Designing a nanobody against protease B inhibitor 2

The target is protease B inhibitor 2, from the yeast family Saccharomycetaceae.

Target sequence: MTKNFIVTLKKNTPDVEAKKFLDSVHHAGGSIVHEFDIIKGYTIKVPDVLHLNKLKEKHNDVIENVEEDKEVHTN

Starting nanobody: EVQLVESGGGLVQPGRSLTLSCAASGSIYSSTLMGWYRQAPGKQRELVAAILSGVTKYADSVKGRFTISRDNAKNSIYLQMNSLRPEDTALYYCARIARLGAGENYWGQGTQVTVSS

The site on the target combines hydrophobic Ile6, Phe36, Ile38 and Ile39 with polar residues such as His34 and acidic ones, including Glu35, Asp37, Glu67, Asp69 and Glu71. Numbering is sequential along each chain, without an antibody scheme.

All structures and effects on binding here are computed predictions, not measurements. Each variant alters the binder and is compared with the baseline, the best design so far. Substitutions carry forward only when a variant becomes the baseline.

Does Lys57Met/Arg99Tyr/Leu100Lys weaken the interaction between binder and target?

Result: No, the predicted interaction tightens, and this becomes the baseline. In the binder's CDR3 loop, Lys100 keeps leucine's backbone hydrogen bond to target Glu35 and adds a salt bridge to it. Tyr99 gives up arginine's hydrogen bonds and salt bridges but still lies against target His34 and Phe36. In CDR2, Met57 loses a hydrogen bond to target Ile38 while staying packed there. The new charge pair and nonpolar packing may together outweigh the losses.

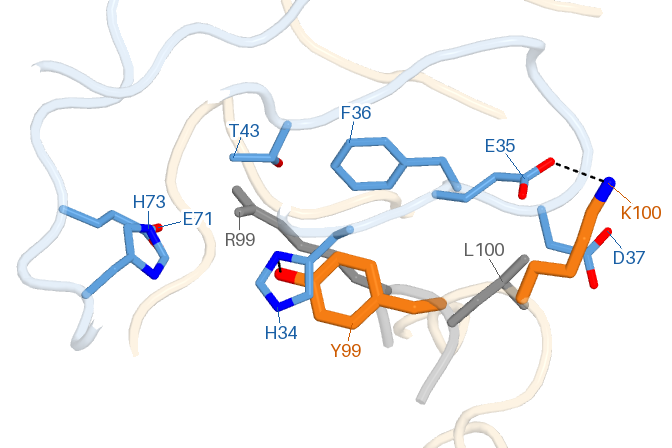
Arg99Tyr/Leu100Lys near target His34, Glu35 and Phe36, with old side chains gray, new ones orange and target residues blue. These views use one predicted model apiece and draw its polar contacts as dashes; the text goes by what most predictions agree on, which may be fewer bonds.

Is Ser31Tyr/Ser53Tyr/Tyr99Thr worse at binding than the baseline?

Result: Yes, it is predicted to be far worse, with no reliable bound arrangement. The serines, in CDR1 and CDR2, normally hydrogen-bond to target Glu71 and Asn65, and their positions may lack room for rings.

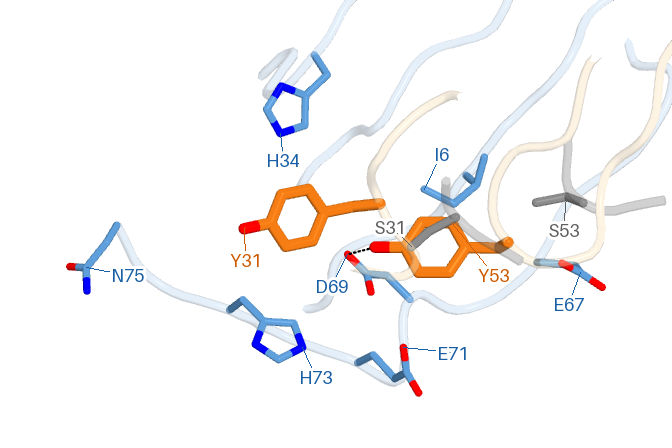
Ser31Tyr/Ser53Tyr near target Ile6, Glu67 and Glu71.

Does Leu33Asn/Tyr99Gln/Lys100Tyr leave affinity intact?

Result: No, predicted affinity drops sharply, and the binder's placement is uncertain. Polar amides replace two side chains that cover target Phe36, and the charge facing target Glu35 disappears. Either could matter.

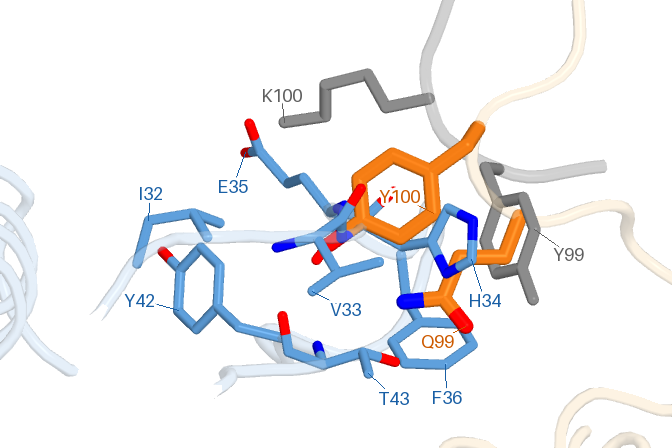
Tyr99Gln/Lys100Tyr laid onto the baseline pose, near target His34, Glu35 and Phe36.

Does Met57Tyr/Tyr99Arg/Lys100Thr weaken the interaction?

Result: Yes, the modelled interaction weakens greatly. Binder positions 57 and 99 keep their packing partners, but Thr100 trades lysine's bonds with target Glu35 for a hydrogen bond to target Asp37, probably a poor exchange.

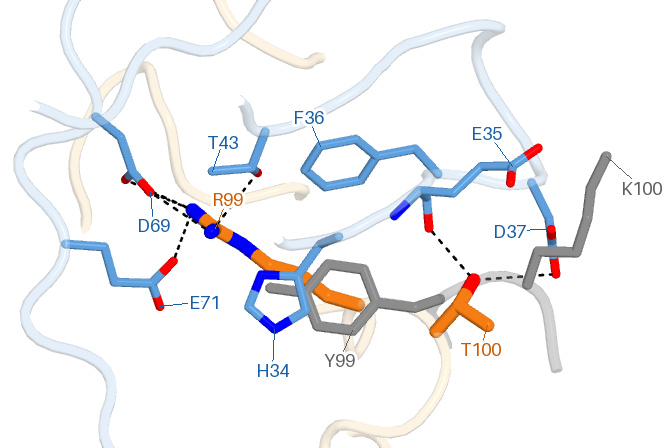
Tyr99Arg/Lys100Thr near target Glu35, Phe36 and Asp37.

Is Met57Lys/Tyr99Arg/Lys100Glu a poorer binder than the baseline?

Result: Yes, it is predicted to be worse. Arg99 regains salt bridges to target Asp69 and Glu71, but Glu100 sets a negative charge beside target Glu35, likely turning attraction into repulsion.

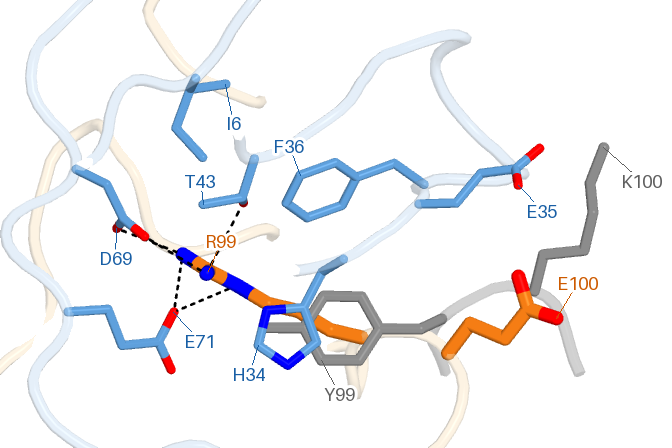
Tyr99Arg/Lys100Glu near target Glu35, Asp69 and Glu71.

Does Ser31Thr/Val55Tyr/Lys100Thr preserve affinity?

Result: No, expected affinity falls steeply, and no dependable pose emerges. Thr100 cannot form the salt bridge, and tyrosine may crowd the spot where CDR2's Val55 meets target Thr8 and Glu64.

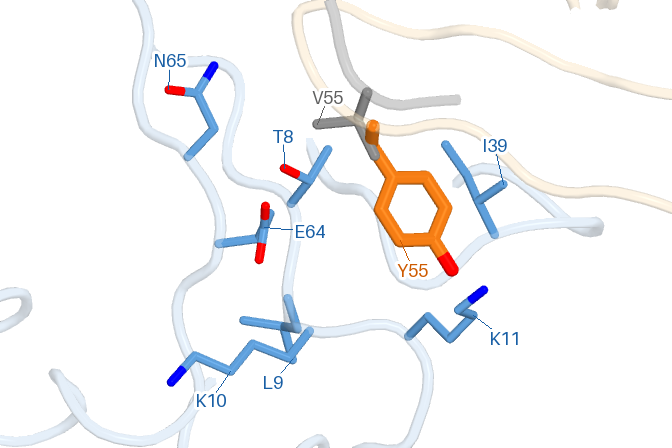
Val55Tyr near target Thr8, Ile39 and Glu64.

Does Ser31Trp/Ile51Leu/Val55Asn loosen the interaction?

Result: Yes, greatly, in the prediction. Trp31 hydrogen-bonds to target Asp69 instead of Glu71, Leu51 only grazes target Ile39 as isoleucine does, and Asn55 keeps valine's partners while adding target Ile39. These modest changes do not explain so large a loss.

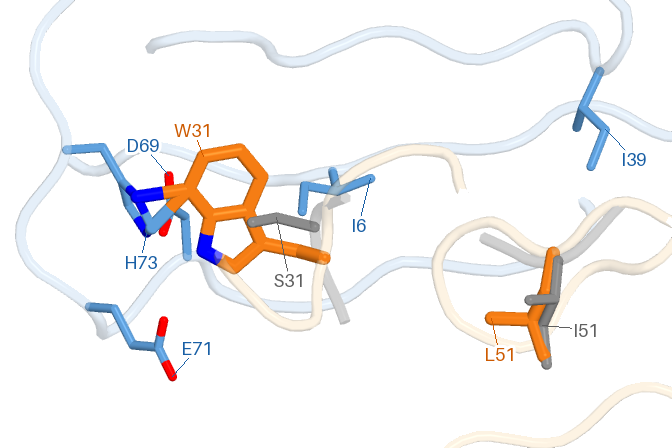
Ser31Trp/Ile51Leu near target Ile6, Ile39 and Asp69.

Is Tyr29Leu/Leu52Asn/Ser53Asp worse at binding?

Result: Yes, it is computed to be far worse, without a trustworthy pose. CDR2 loses the leucine nestled among target Ile6, Thr8, Phe36 and Ile39, and Asp53 may be repelled by target Glu67.

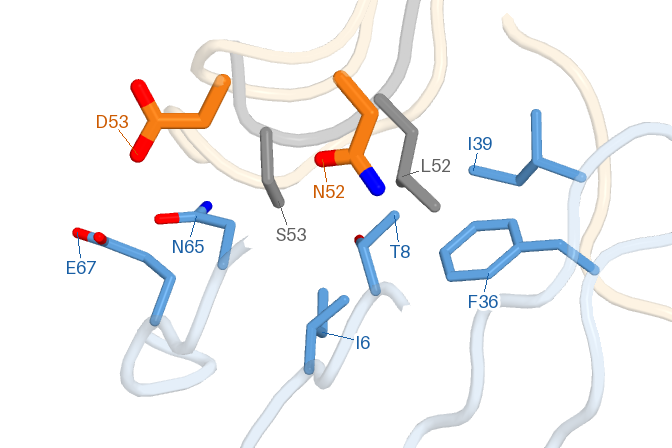
Leu52Asn/Ser53Asp near target Phe36, Ile39 and Glu67.

Does Ser31Asn/Ile51Val/Ser53Arg leave affinity intact?

Result: No, predicted affinity drops heavily, even though Arg53 forms salt bridges with target Glu67 and Asp69. Asn31 makes only glancing contact, and binder Ser30 loses its hydrogen bond to target Glu67, so the new bridges may come at CDR1's expense.

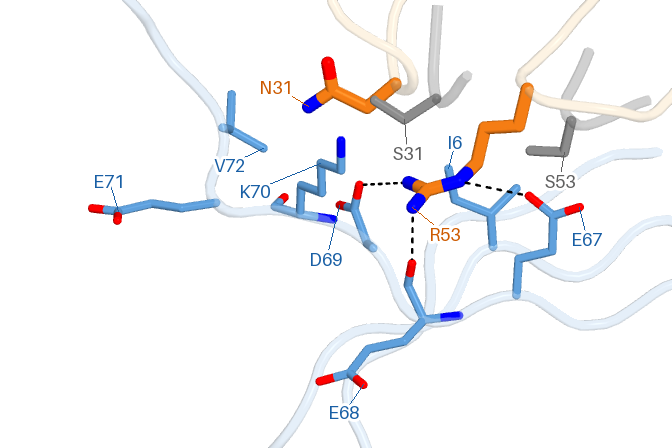
Ser31Asn/Ser53Arg near target Ile6, Glu67 and Asp69.

Does Tyr29Phe/Tyr99Leu/Lys100Thr weaken the interaction?

Result: Yes, the modelled interaction is much weaker and its geometry uncertain. Losing both the ring against target His34 and Phe36 and the charge beside target Glu35 plausibly unseats CDR3.

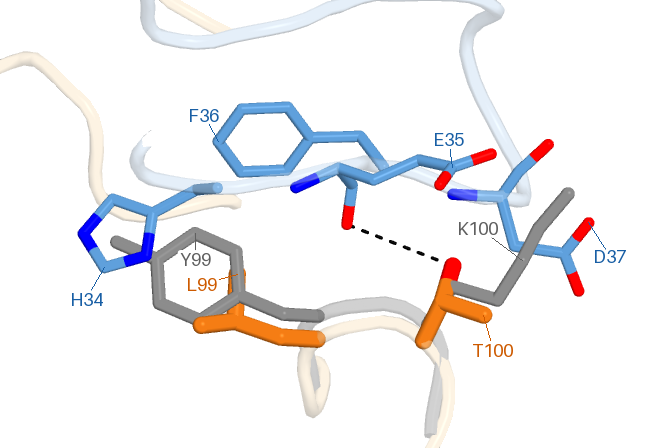
Tyr99Leu/Lys100Thr near target His34, Glu35 and Phe36.

Does Tyr29Phe/Ile97Asp/Tyr99Arg bind worse than the baseline?

Result: Yes, far worse by prediction, and it cannot be placed reliably. CDR3's Ile97 normally rests against target Ile38, a hydrophobic neighbor that probably suits charged aspartate poorly.

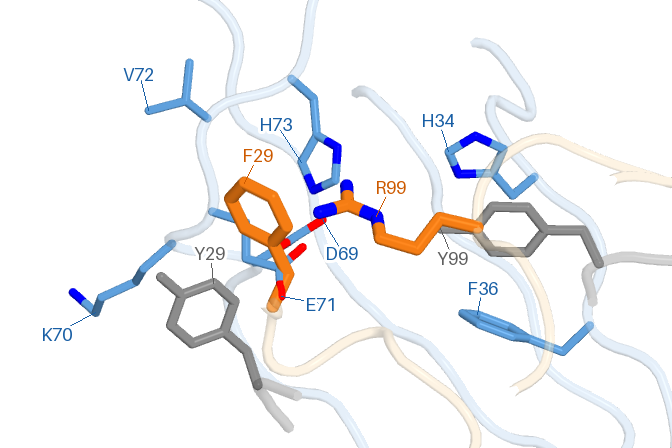
Tyr29Phe/Tyr99Arg laid onto the baseline pose, near target His34, Phe36 and Glu71.

Does Tyr29Phe/Met57Lys/Tyr99Arg maintain affinity?

Result: No, computed affinity drops. The substituted residues keep their packing, and Lys57 and Arg99 add hydrogen bonds to target Ile38 and His34. Binder Ser30 and Ser31 lose their bonds to target Glu67 and Glu71 as CDR1 forms others. No clear cause stands out.

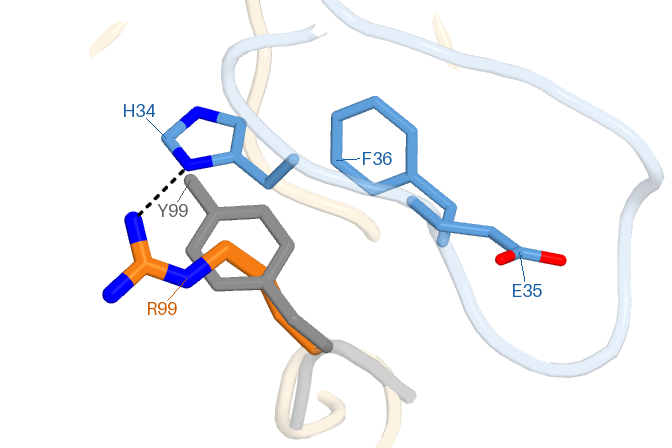
Tyr99Arg near target His34, Glu35 and Phe36.

Does Gly54Arg/Ile97Leu/Tyr99Arg weaken the interaction?

Result: Yes, it is predicted to weaken. Arg54 hardly reaches the target, Leu97 still meets target Ile38, and Arg99 pairs with target Glu71. However, binder Leu33 and Leu47 lose their packing against target Phe36 and Ile38, respectively, which may cost more than the salt bridge returns.

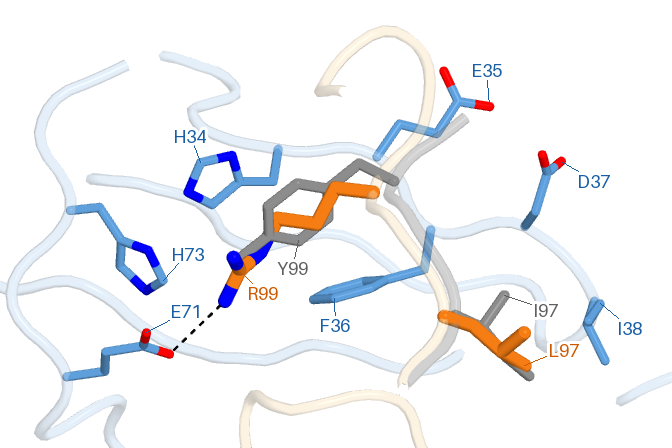
Ile97Leu/Tyr99Arg near target Phe36, Ile38 and Glu71.

Is Tyr29Asn/Leu33Trp/Ala98Asn worse at binding?

Result: Yes, it is expected to be far worse, and no convincing complex forms. CDR1's Leu33 normally fits along the target from Phe36 to Ile39, where tryptophan may be too bulky.

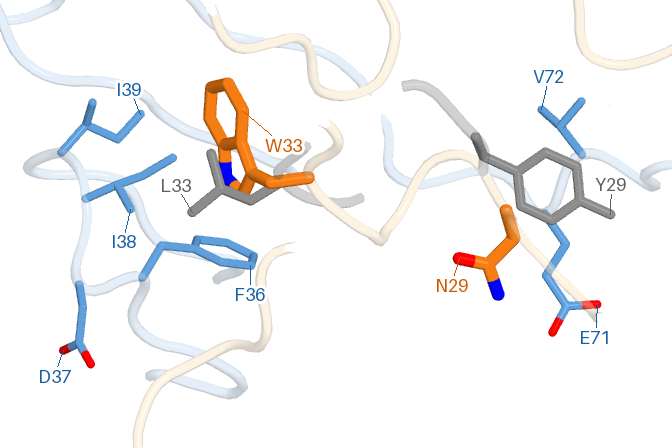
Tyr29Asn/Leu33Trp near target Phe36, Ile39 and Glu71.

Does Ile97Asn/Tyr99Arg/Lys100Thr leave affinity intact?

Result: No, predicted affinity falls sharply. Binder Arg96 and Arg99 gain salt bridges, but the substituted positions lose their hold on target Ile38, His34, Phe36 and Glu35. This suggests that CDR3 needs that stretch more than it needs target Asp69 and Glu71.

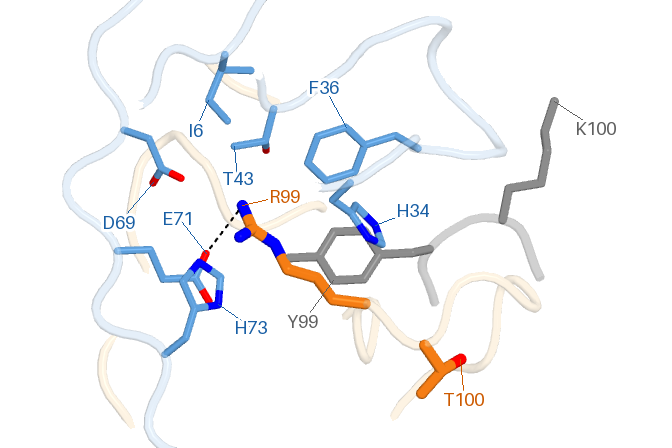
Tyr99Arg/Lys100Thr near target His34, Asp69 and Glu71.

Does Ser31His/Leu33Tyr/Tyr99Val loosen the interaction?

Result: Yes, the modelled interaction weakens, and the binder shifts. Tyr33 hydrogen-bonds to target Asp37, Ile38 and Ile39 in place of leucine's packing, while Val99 keeps tyrosine's partners. Binder positions 29 and 31 both let go of target Glu71, which may contribute.

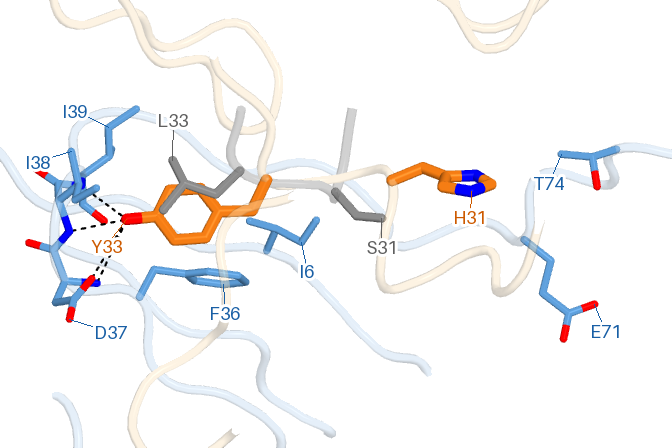
Ser31His/Leu33Tyr near target Phe36, Asp37 and Glu71.

Is Tyr29Val/Ser53Gly/Ile97Val worse at binding than the baseline?

Result: No, it is predicted to be better and becomes the baseline. Val29 makes no lasting contact, and binder Ile28 takes over against target Glu71. Gly53 keeps the backbone hydrogen bond to target Asn65, which needs no side chain, and Val97 stays on target Ile38. Target Glu67 exchanges its hydrogen bond with binder Ser30 for a salt bridge with framework Arg70. The smaller side chains may let their neighbors settle closer, though none can be credited alone.

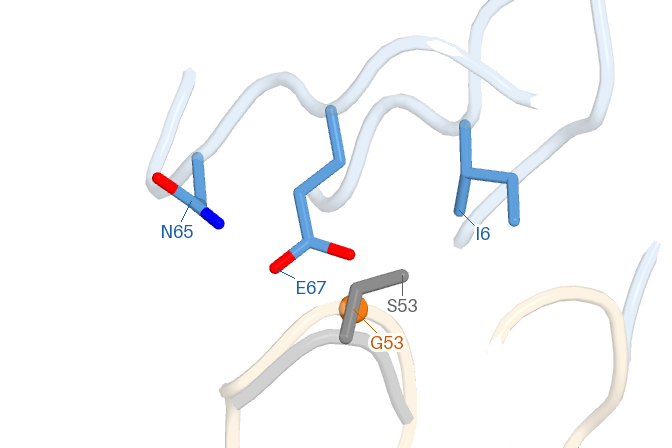
Ser53Gly near target Ile6, Asn65 and Glu67.

The best design overall carries Tyr29Val/Ser53Gly/Lys57Met/Ile97Val/Arg99Tyr/Leu100Lys and is predicted to bind far better than the starting nanobody.

Final sequence: EVQLVESGGGLVQPGRSLTLSCAASGSIVSSTLMGWYRQAPGKQRELVAAILGGVTMYADSVKGRFTISRDNAKNSIYLQMNSLRPEDTALYYCARVAYKGAGENYWGQGTQVTVSS

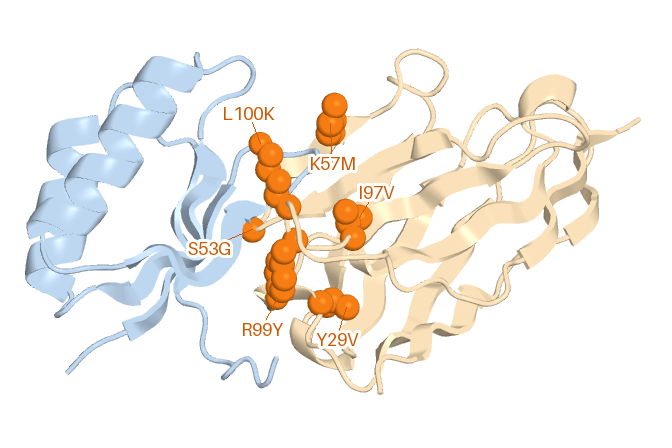
The final complex, with the target pale blue, the binder pale orange and side chains that differ from the start as orange spheres.

What does this target want from a binder? Because substitutions come in groups, preferences at single positions are inferences. The predictions favor moderately sized hydrophobic side chains over target Phe36, Ile38 and Ile39, supplied by binder Leu33, Leu47, Leu52, Met57 and Val97. They also favor tyrosine at binder position 99 against target His34 and Phe36, and lysine at 100, holding target Glu35 by both backbone and charge. Small residues suit binder positions 31 and 53, which hydrogen-bond to target Asp69 and Asn65.

The predictions disfavor enlarging binder positions 31 or 53, putting polar residues at 33, 52 or 97 or large rings at 33, and removing the positive charge at 100. Extra salt bridges are no guarantee on this acidic site: every variant that restores Arg99 is predicted to bind worse than its baseline.